The target is a staphylococcal transcriptional regulator of the SarA/Rot family.

Target sequence: MNHTEKKIISELKKRHNLKLNDILFLHHLKTTDSRRISLHKVKQSIDFSLMEIHKSLTALTENGIIGKERSTEDERKVFITITDEQEEKMTEVLENFKILIKDTIQS

Starting minibinder: SLAKFTPEEKKKLDAEIERLRKSAAEIRKRRAENGEEDDDDVVEAARALNGYGIEQLRKILND

Modelled complex:
């Protein structure tokens, strides 16, 4: 892997404690344009393995970027939740990623 | 306040995305041929930069 790619990966980890898959997952959630997203529907619409989905869901939840809740009527139903503050953070992370790519390409 | 790419930057970006795709494919090929060298952030990123991942990366960067 060339120096540019390694720098992008290392800077994502340093700045956000995230991996590239987490950025792709976050963008998928943002394009859904909803504040309450069925995990079941995410599994049907994203081309990730179940393990990749769980890893990114865990990473984003632990970093406070998204929330997760279970249905009170059916605990098997899981929803991804996004507050106004979390939506701002999602946008910030995605914008910082674009800036990182832009800066890395130009160096 | 939002980052935008000029036409010239998009051209460089397209070239770099293609380099990322090729590099990721080579890493995946080497790992399959040489047995297990496990659990590098690089290997995980190479798996992410498949056909779906490359298309999503293009969408993120063109917003």

All the structures and binding effects that follow came from computation, and none from measurement.

## Candidate 1

We begin with F5L+Q56Y, which made predicted binding much weaker. In the starting design, our first incumbent, loop residue F5 lay against the target's K98 and K102, while Q56 in helix 3 only grazed target L24 and H27. The variant could not be placed reliably. Leucine may have covered the lysines' hydrocarbon stems less well, but either swap could have been responsible.

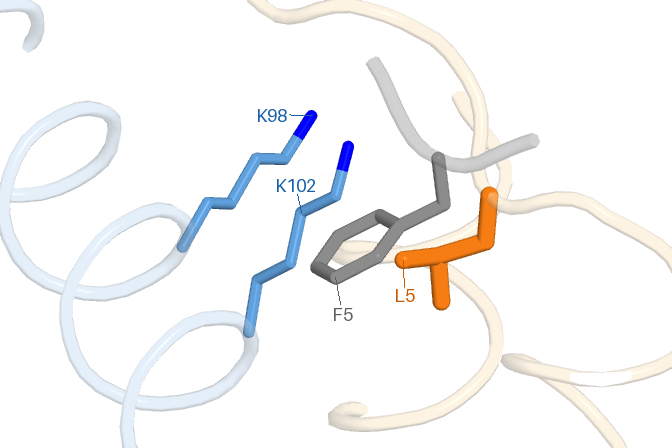
F5L near target K98 and K102, with the old side chain gray, the new one orange and target residues blue. The close-ups each come from a single predicted structure, whose polar contacts are dashed; the discussion ignores those that don't recur across predictions.

## Candidate 2

A3S+I60V was predicted to destabilize the complex severely. Binder A3 had touched target K98 and made a backbone hydrogen bond to E95, and I60, in helix 3, had nestled against target H27, F97 and K98. No trustworthy arrangement emerged. Valine may have underfilled that site, though we cannot separate its effect from the serine's.

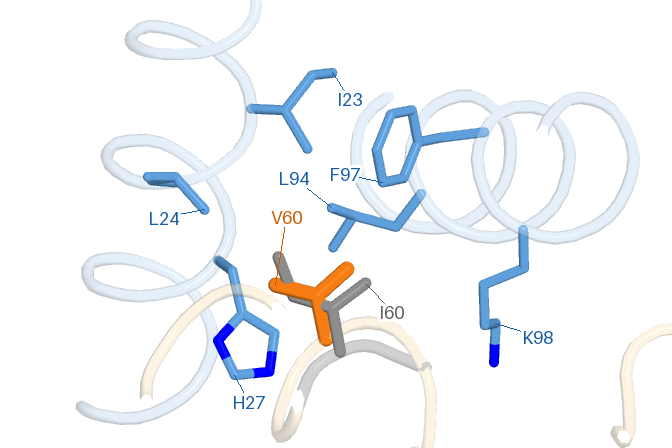
I60V among target I23, L24, H27, L94, F97 and K98.

## Candidate 3

L57K was computed to be unfavorable. The helix 3 leucine had rested on the target's F97, whereas lysine found no lasting contact and the binder sat differently. A charged tip was probably a poor partner for that nonpolar surface.

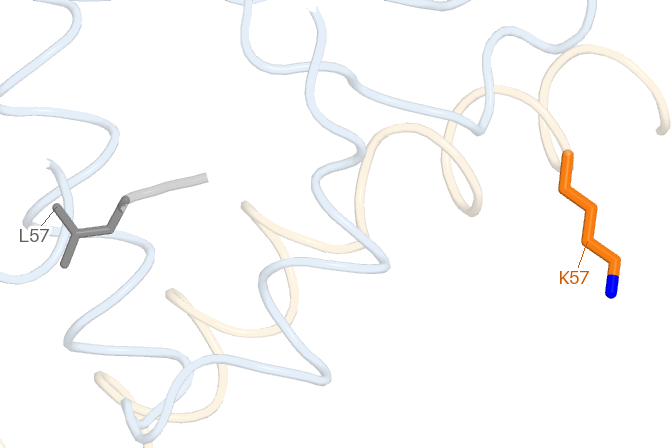
L57K, with the old binder overlaid on the new pose and no target residue near enough to draw.

## Candidate 4

With K59R, predicted binding was essentially unchanged, and the incumbent stayed. Lysine and arginine alike merely brushed target H27 from helix 3, so a swap that kept the charge presumably had little to disturb.

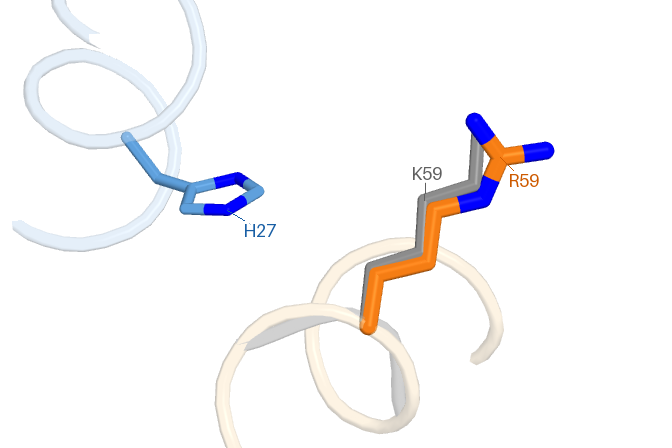
K59R beside target H27.

## Candidate 5

L61W gave weaker predicted binding. Leucine, near the end of helix 3, had fitted against target F97, K98 and I101; tryptophan only skimmed I101. Binder F5, E9 and L13 picked up contacts, but E16, S23 and I27 lost some. The large ring probably could not settle into leucine's place and shifted the interface.

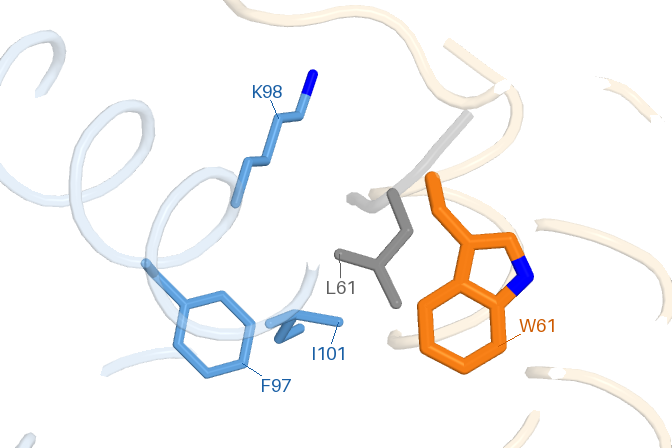
L61W near target F97, K98 and I101.

## Candidate 6

At the same position, L61Q was predicted to be highly damaging, and the model gave no dependable placement. Glutamine is close to leucine in size, but would bring a polar amide to target F97 and I101. Taken with the tryptophan, this suggested that the site needed both nonpolar character and a suitable shape.

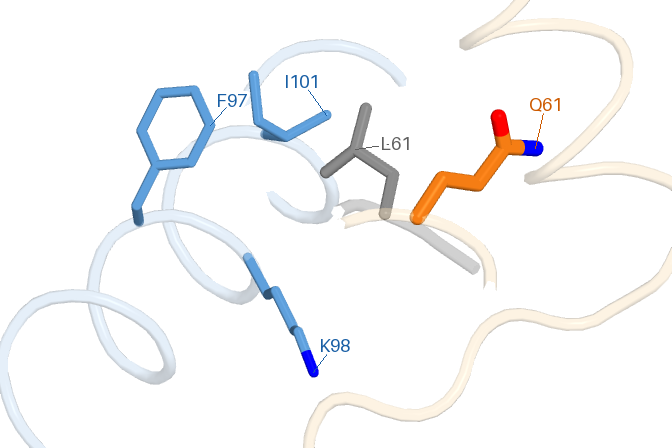
Q61 in place of L61, with target F97, K98 and I101.

## Candidate 7

For I60Y, predicted binding was far weaker. Isoleucine's contacts with target H27, F97 and K98 gave way to an uncertain arrangement of the whole binder. Tyrosine's long, rigid side chain may have been too much for the space between those target helices.

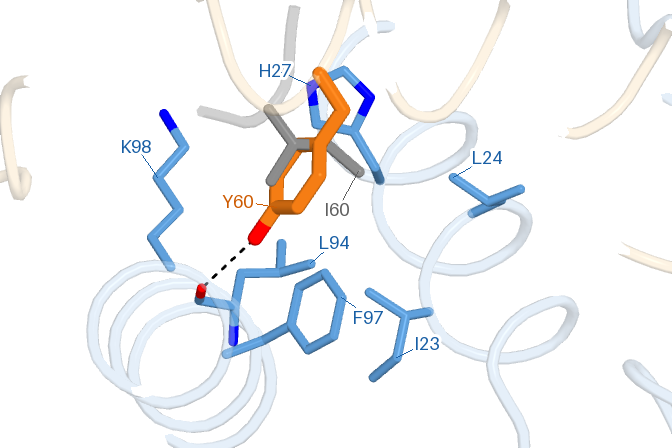
I60Y with target I23, L24, H27, L94, F97 and K98 around it.

## Candidate 8

E9L+Y52L was computed to be strongly unfavorable. Binder E9, in helix 1, had formed a salt bridge with target K102 and a hydrogen bond with Q106. Y52, in helix 3, had lain along the target's I46, D47 and F48 loop. The variant had no convincing position on the target. Leucine offers neither glutamate's charge nor tyrosine's broad face, and either loss might have mattered.

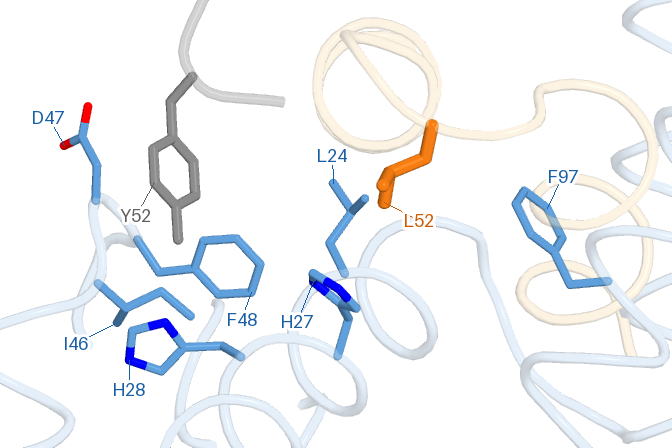
Y52L overlaid on the earlier pose, with target L24, H27, H28, I46, D47, F48 and F97.

## Candidate 9

I60L made predicted binding stronger and became the incumbent. Leucine kept target H27 and F97 and reached L94 in place of K98. Binder L57 also gained target L24, and V42 gained K6, although E16 left target T4 and approached the like-charged E5. Leucine has isoleucine's volume but branches farther from the backbone, so the gain probably came from shape, at a site where tyrosine had fared badly.

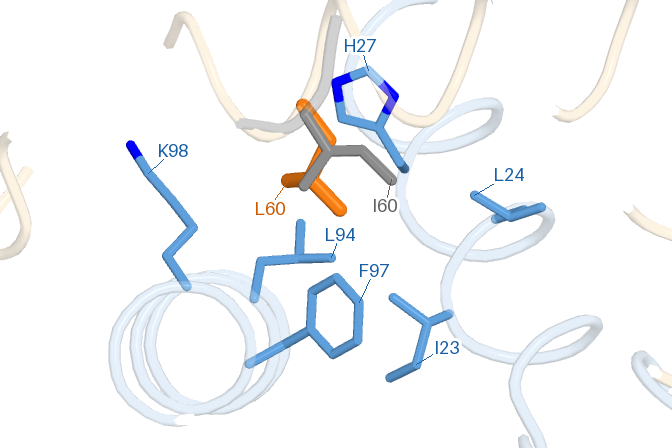
I60L amid target I23, L24, H27, L94, F97 and K98.

## Candidate 10

D38Y+D63E was predicted to be advantageous, and both swaps joined the incumbent. Loop position 38 had no persistent target contact before or after. At the binder's tail, D63 had hydrogen-bonded to target H27 and, through its backbone, to K98, while E63 held neither steadily. Binder E16 regained target T4 and moved away from E5, perhaps easing repulsion, but A3 and L20 lost backbone hydrogen bonds. The contacts did not clearly explain the gain, and neither swap could be credited alone.

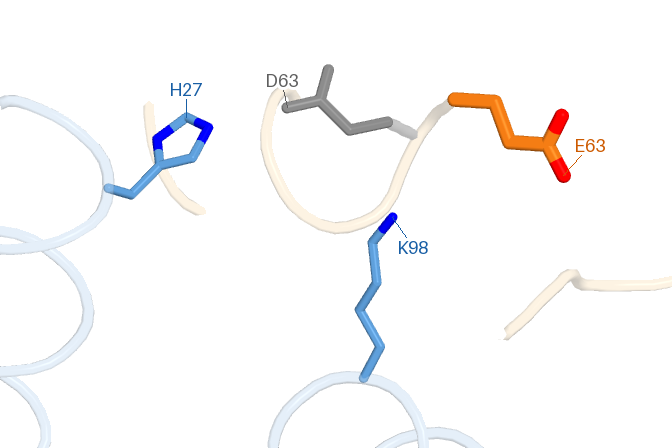
D63E near target H27 and K98.

## Candidate 11

E16D was predicted to destabilize the complex. From helix 1, glutamate had touched both T4 and I105 of the target; aspartate kept only I105. Binder F5 and L20 also lost contacts, and E9 lost its hydrogen bond to target Q106. Since the charge was the same, the shorter reach was the likely cause.

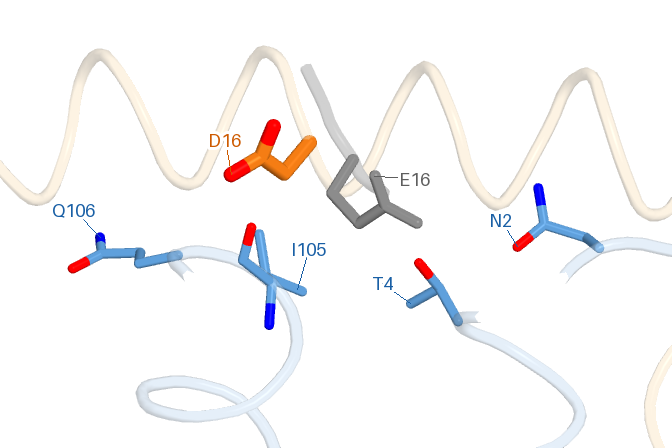
E16D with target N2, T4, I105 and Q106.

## Candidate 12

Predicted binding became much weaker with N50M. This loop asparagine had hydrogen-bonded to the backbone of target D47, and methionine made no stable contact. Binder A48 lost target N21 and L57 lost L24, despite new polar contacts from D41 and E63. Asparagine may have helped shape the turn into helix 3, which would explain the effects on either side.

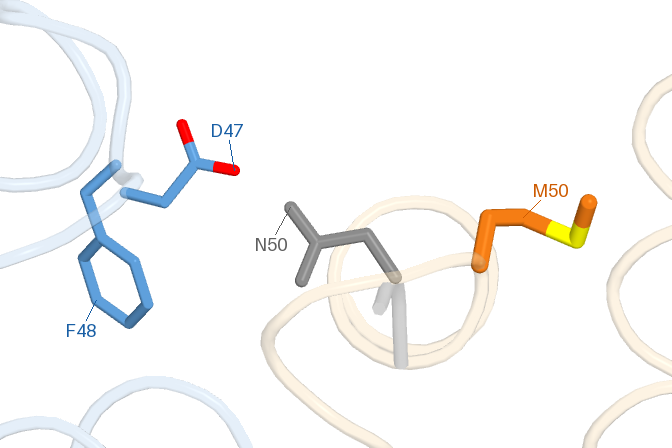
N50M beside target D47 and F48.

## Candidate 13

V42Q was predicted to stabilize the complex and took over as the incumbent. Both side chains touched target M1 from helix 2, so the differences lay elsewhere. Binder E16 gained a hydrogen bond to target N2, L20 reached N2, and A3 recovered a backbone bond to K98. The longer, polar glutamine may have let the target's N-terminus settle differently.

Meanwhile, binder R47 left target E52, and the hydrogen bonds from S23 to target E5 and from N50 to target D47 disappeared. Losing that last bond was therefore probably not the whole story with N50M.

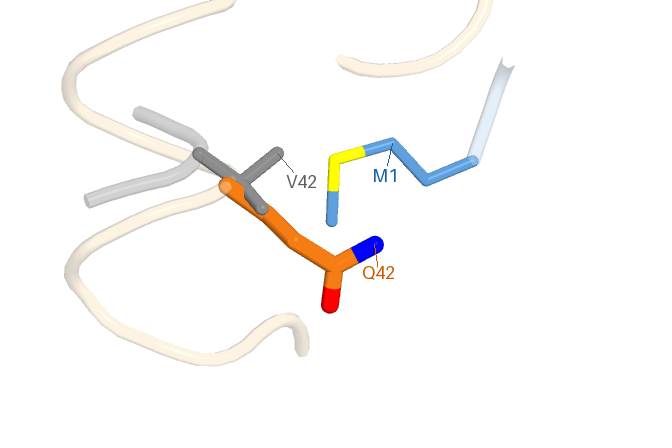
V42Q next to target M1.

## Candidate 14

K4E was predicted to be tolerated, with no gain, so the incumbent stood. This loop residue hydrogen-bonded to target K102 through its backbone both before and after, which probably explains why reversing the charge mattered so little.

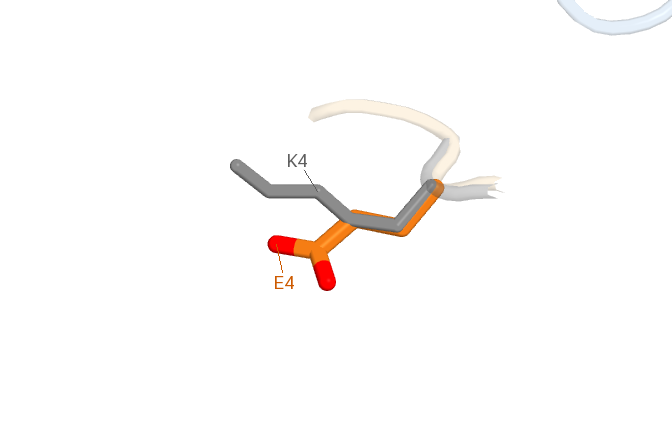
K4E, with no target residue close enough to be shown.

## Candidate 15

The swap L49S was computed to be very unfavorable. In the loop after helix 2, the binder's leucine had pressed against the target's L20. With serine, the binder's location became uncertain. A small hydroxyl-bearing side chain probably could not replace that hydrophobic contact.

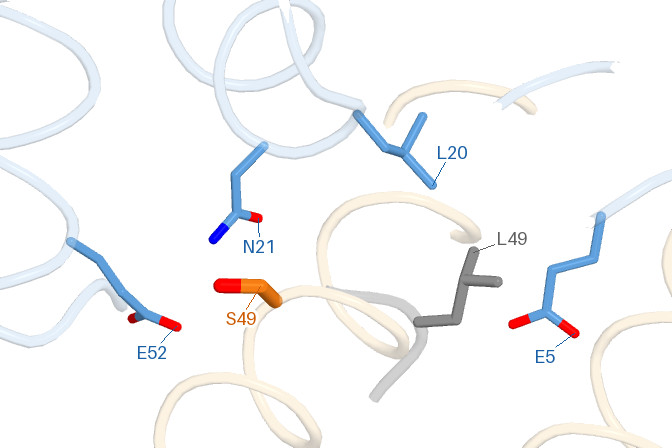
L49S overlaid on the earlier pose, with target E5, L20, N21 and E52.

## Candidate 16

S1Q left predicted binding about the same and was not kept. At the binder's N-terminus, serine and glutamine each made only glancing contact with target E95, so the position seemed to contribute little.

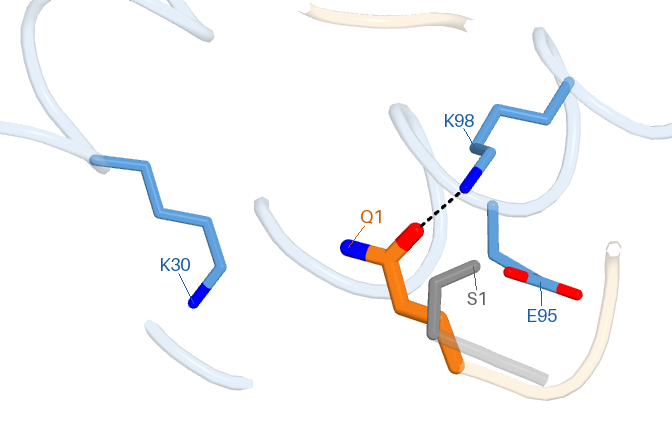
S1Q with target K30, E95 and K98.

## What this target wants

The best design overall was candidate 13, carrying D38Y+V42Q+I60L+D63E. Its predicted binding was much stronger than the starting design's, and its interface was modelled with confidence.

Final minibinder: SLAKFTPEEKKKLDAEIERLRKSAAEIRKRRAENGEEYDDDQVEAARALNGYGIEQLRKLLNE

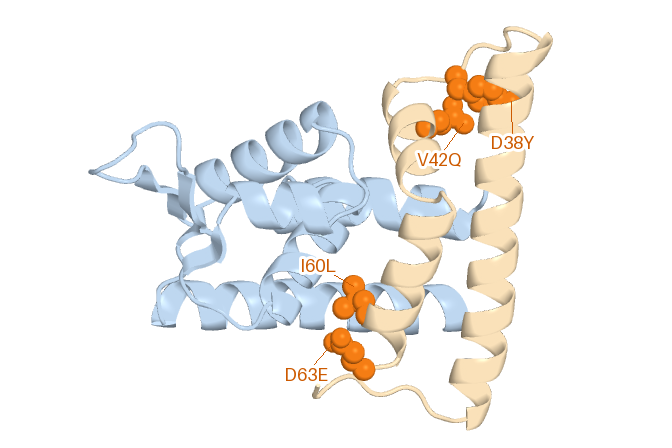
The whole final complex, with the target pale blue, the binder pale orange and the side chains changed from the start as orange spheres.

So what did the predictions favor? Above all, they favored well-fitted nonpolar side chains. Binder leucines 57, 60 and 61 covered the patch around target F97, extending to H27, L94, K98 and I101, and binder L49 covered target L20. At position 60, leucine was preferred even to isoleucine. Binder F5, near target K102 and I105, and Y52, along the I46 to F48 loop, also looked worth keeping, though each was changed only as part of a pair.

Around these contacts, the predictions favored polar residues of the right reach: glutamate at binder position 16, facing target N2, T4 and I105; glutamine at 42, beside target M1; and asparagine in the turn at 50. Binder E9 and E44 supplied salt bridges, to target K102 and to K19 and K55 respectively, but neither was tested alone. E63 hydrogen-bonded to target H27 and K98 in the final model, though those contacts came and went, and its contribution was never separated from that of Y38. Binder positions 1, 4 and 59 tolerated the swaps tried.

What the predictions argued against was a charged or polar side chain at 49, 57 or 61, a bulky aromatic ring at 60 or 61, a shorter acid at 16, and methionine at 50.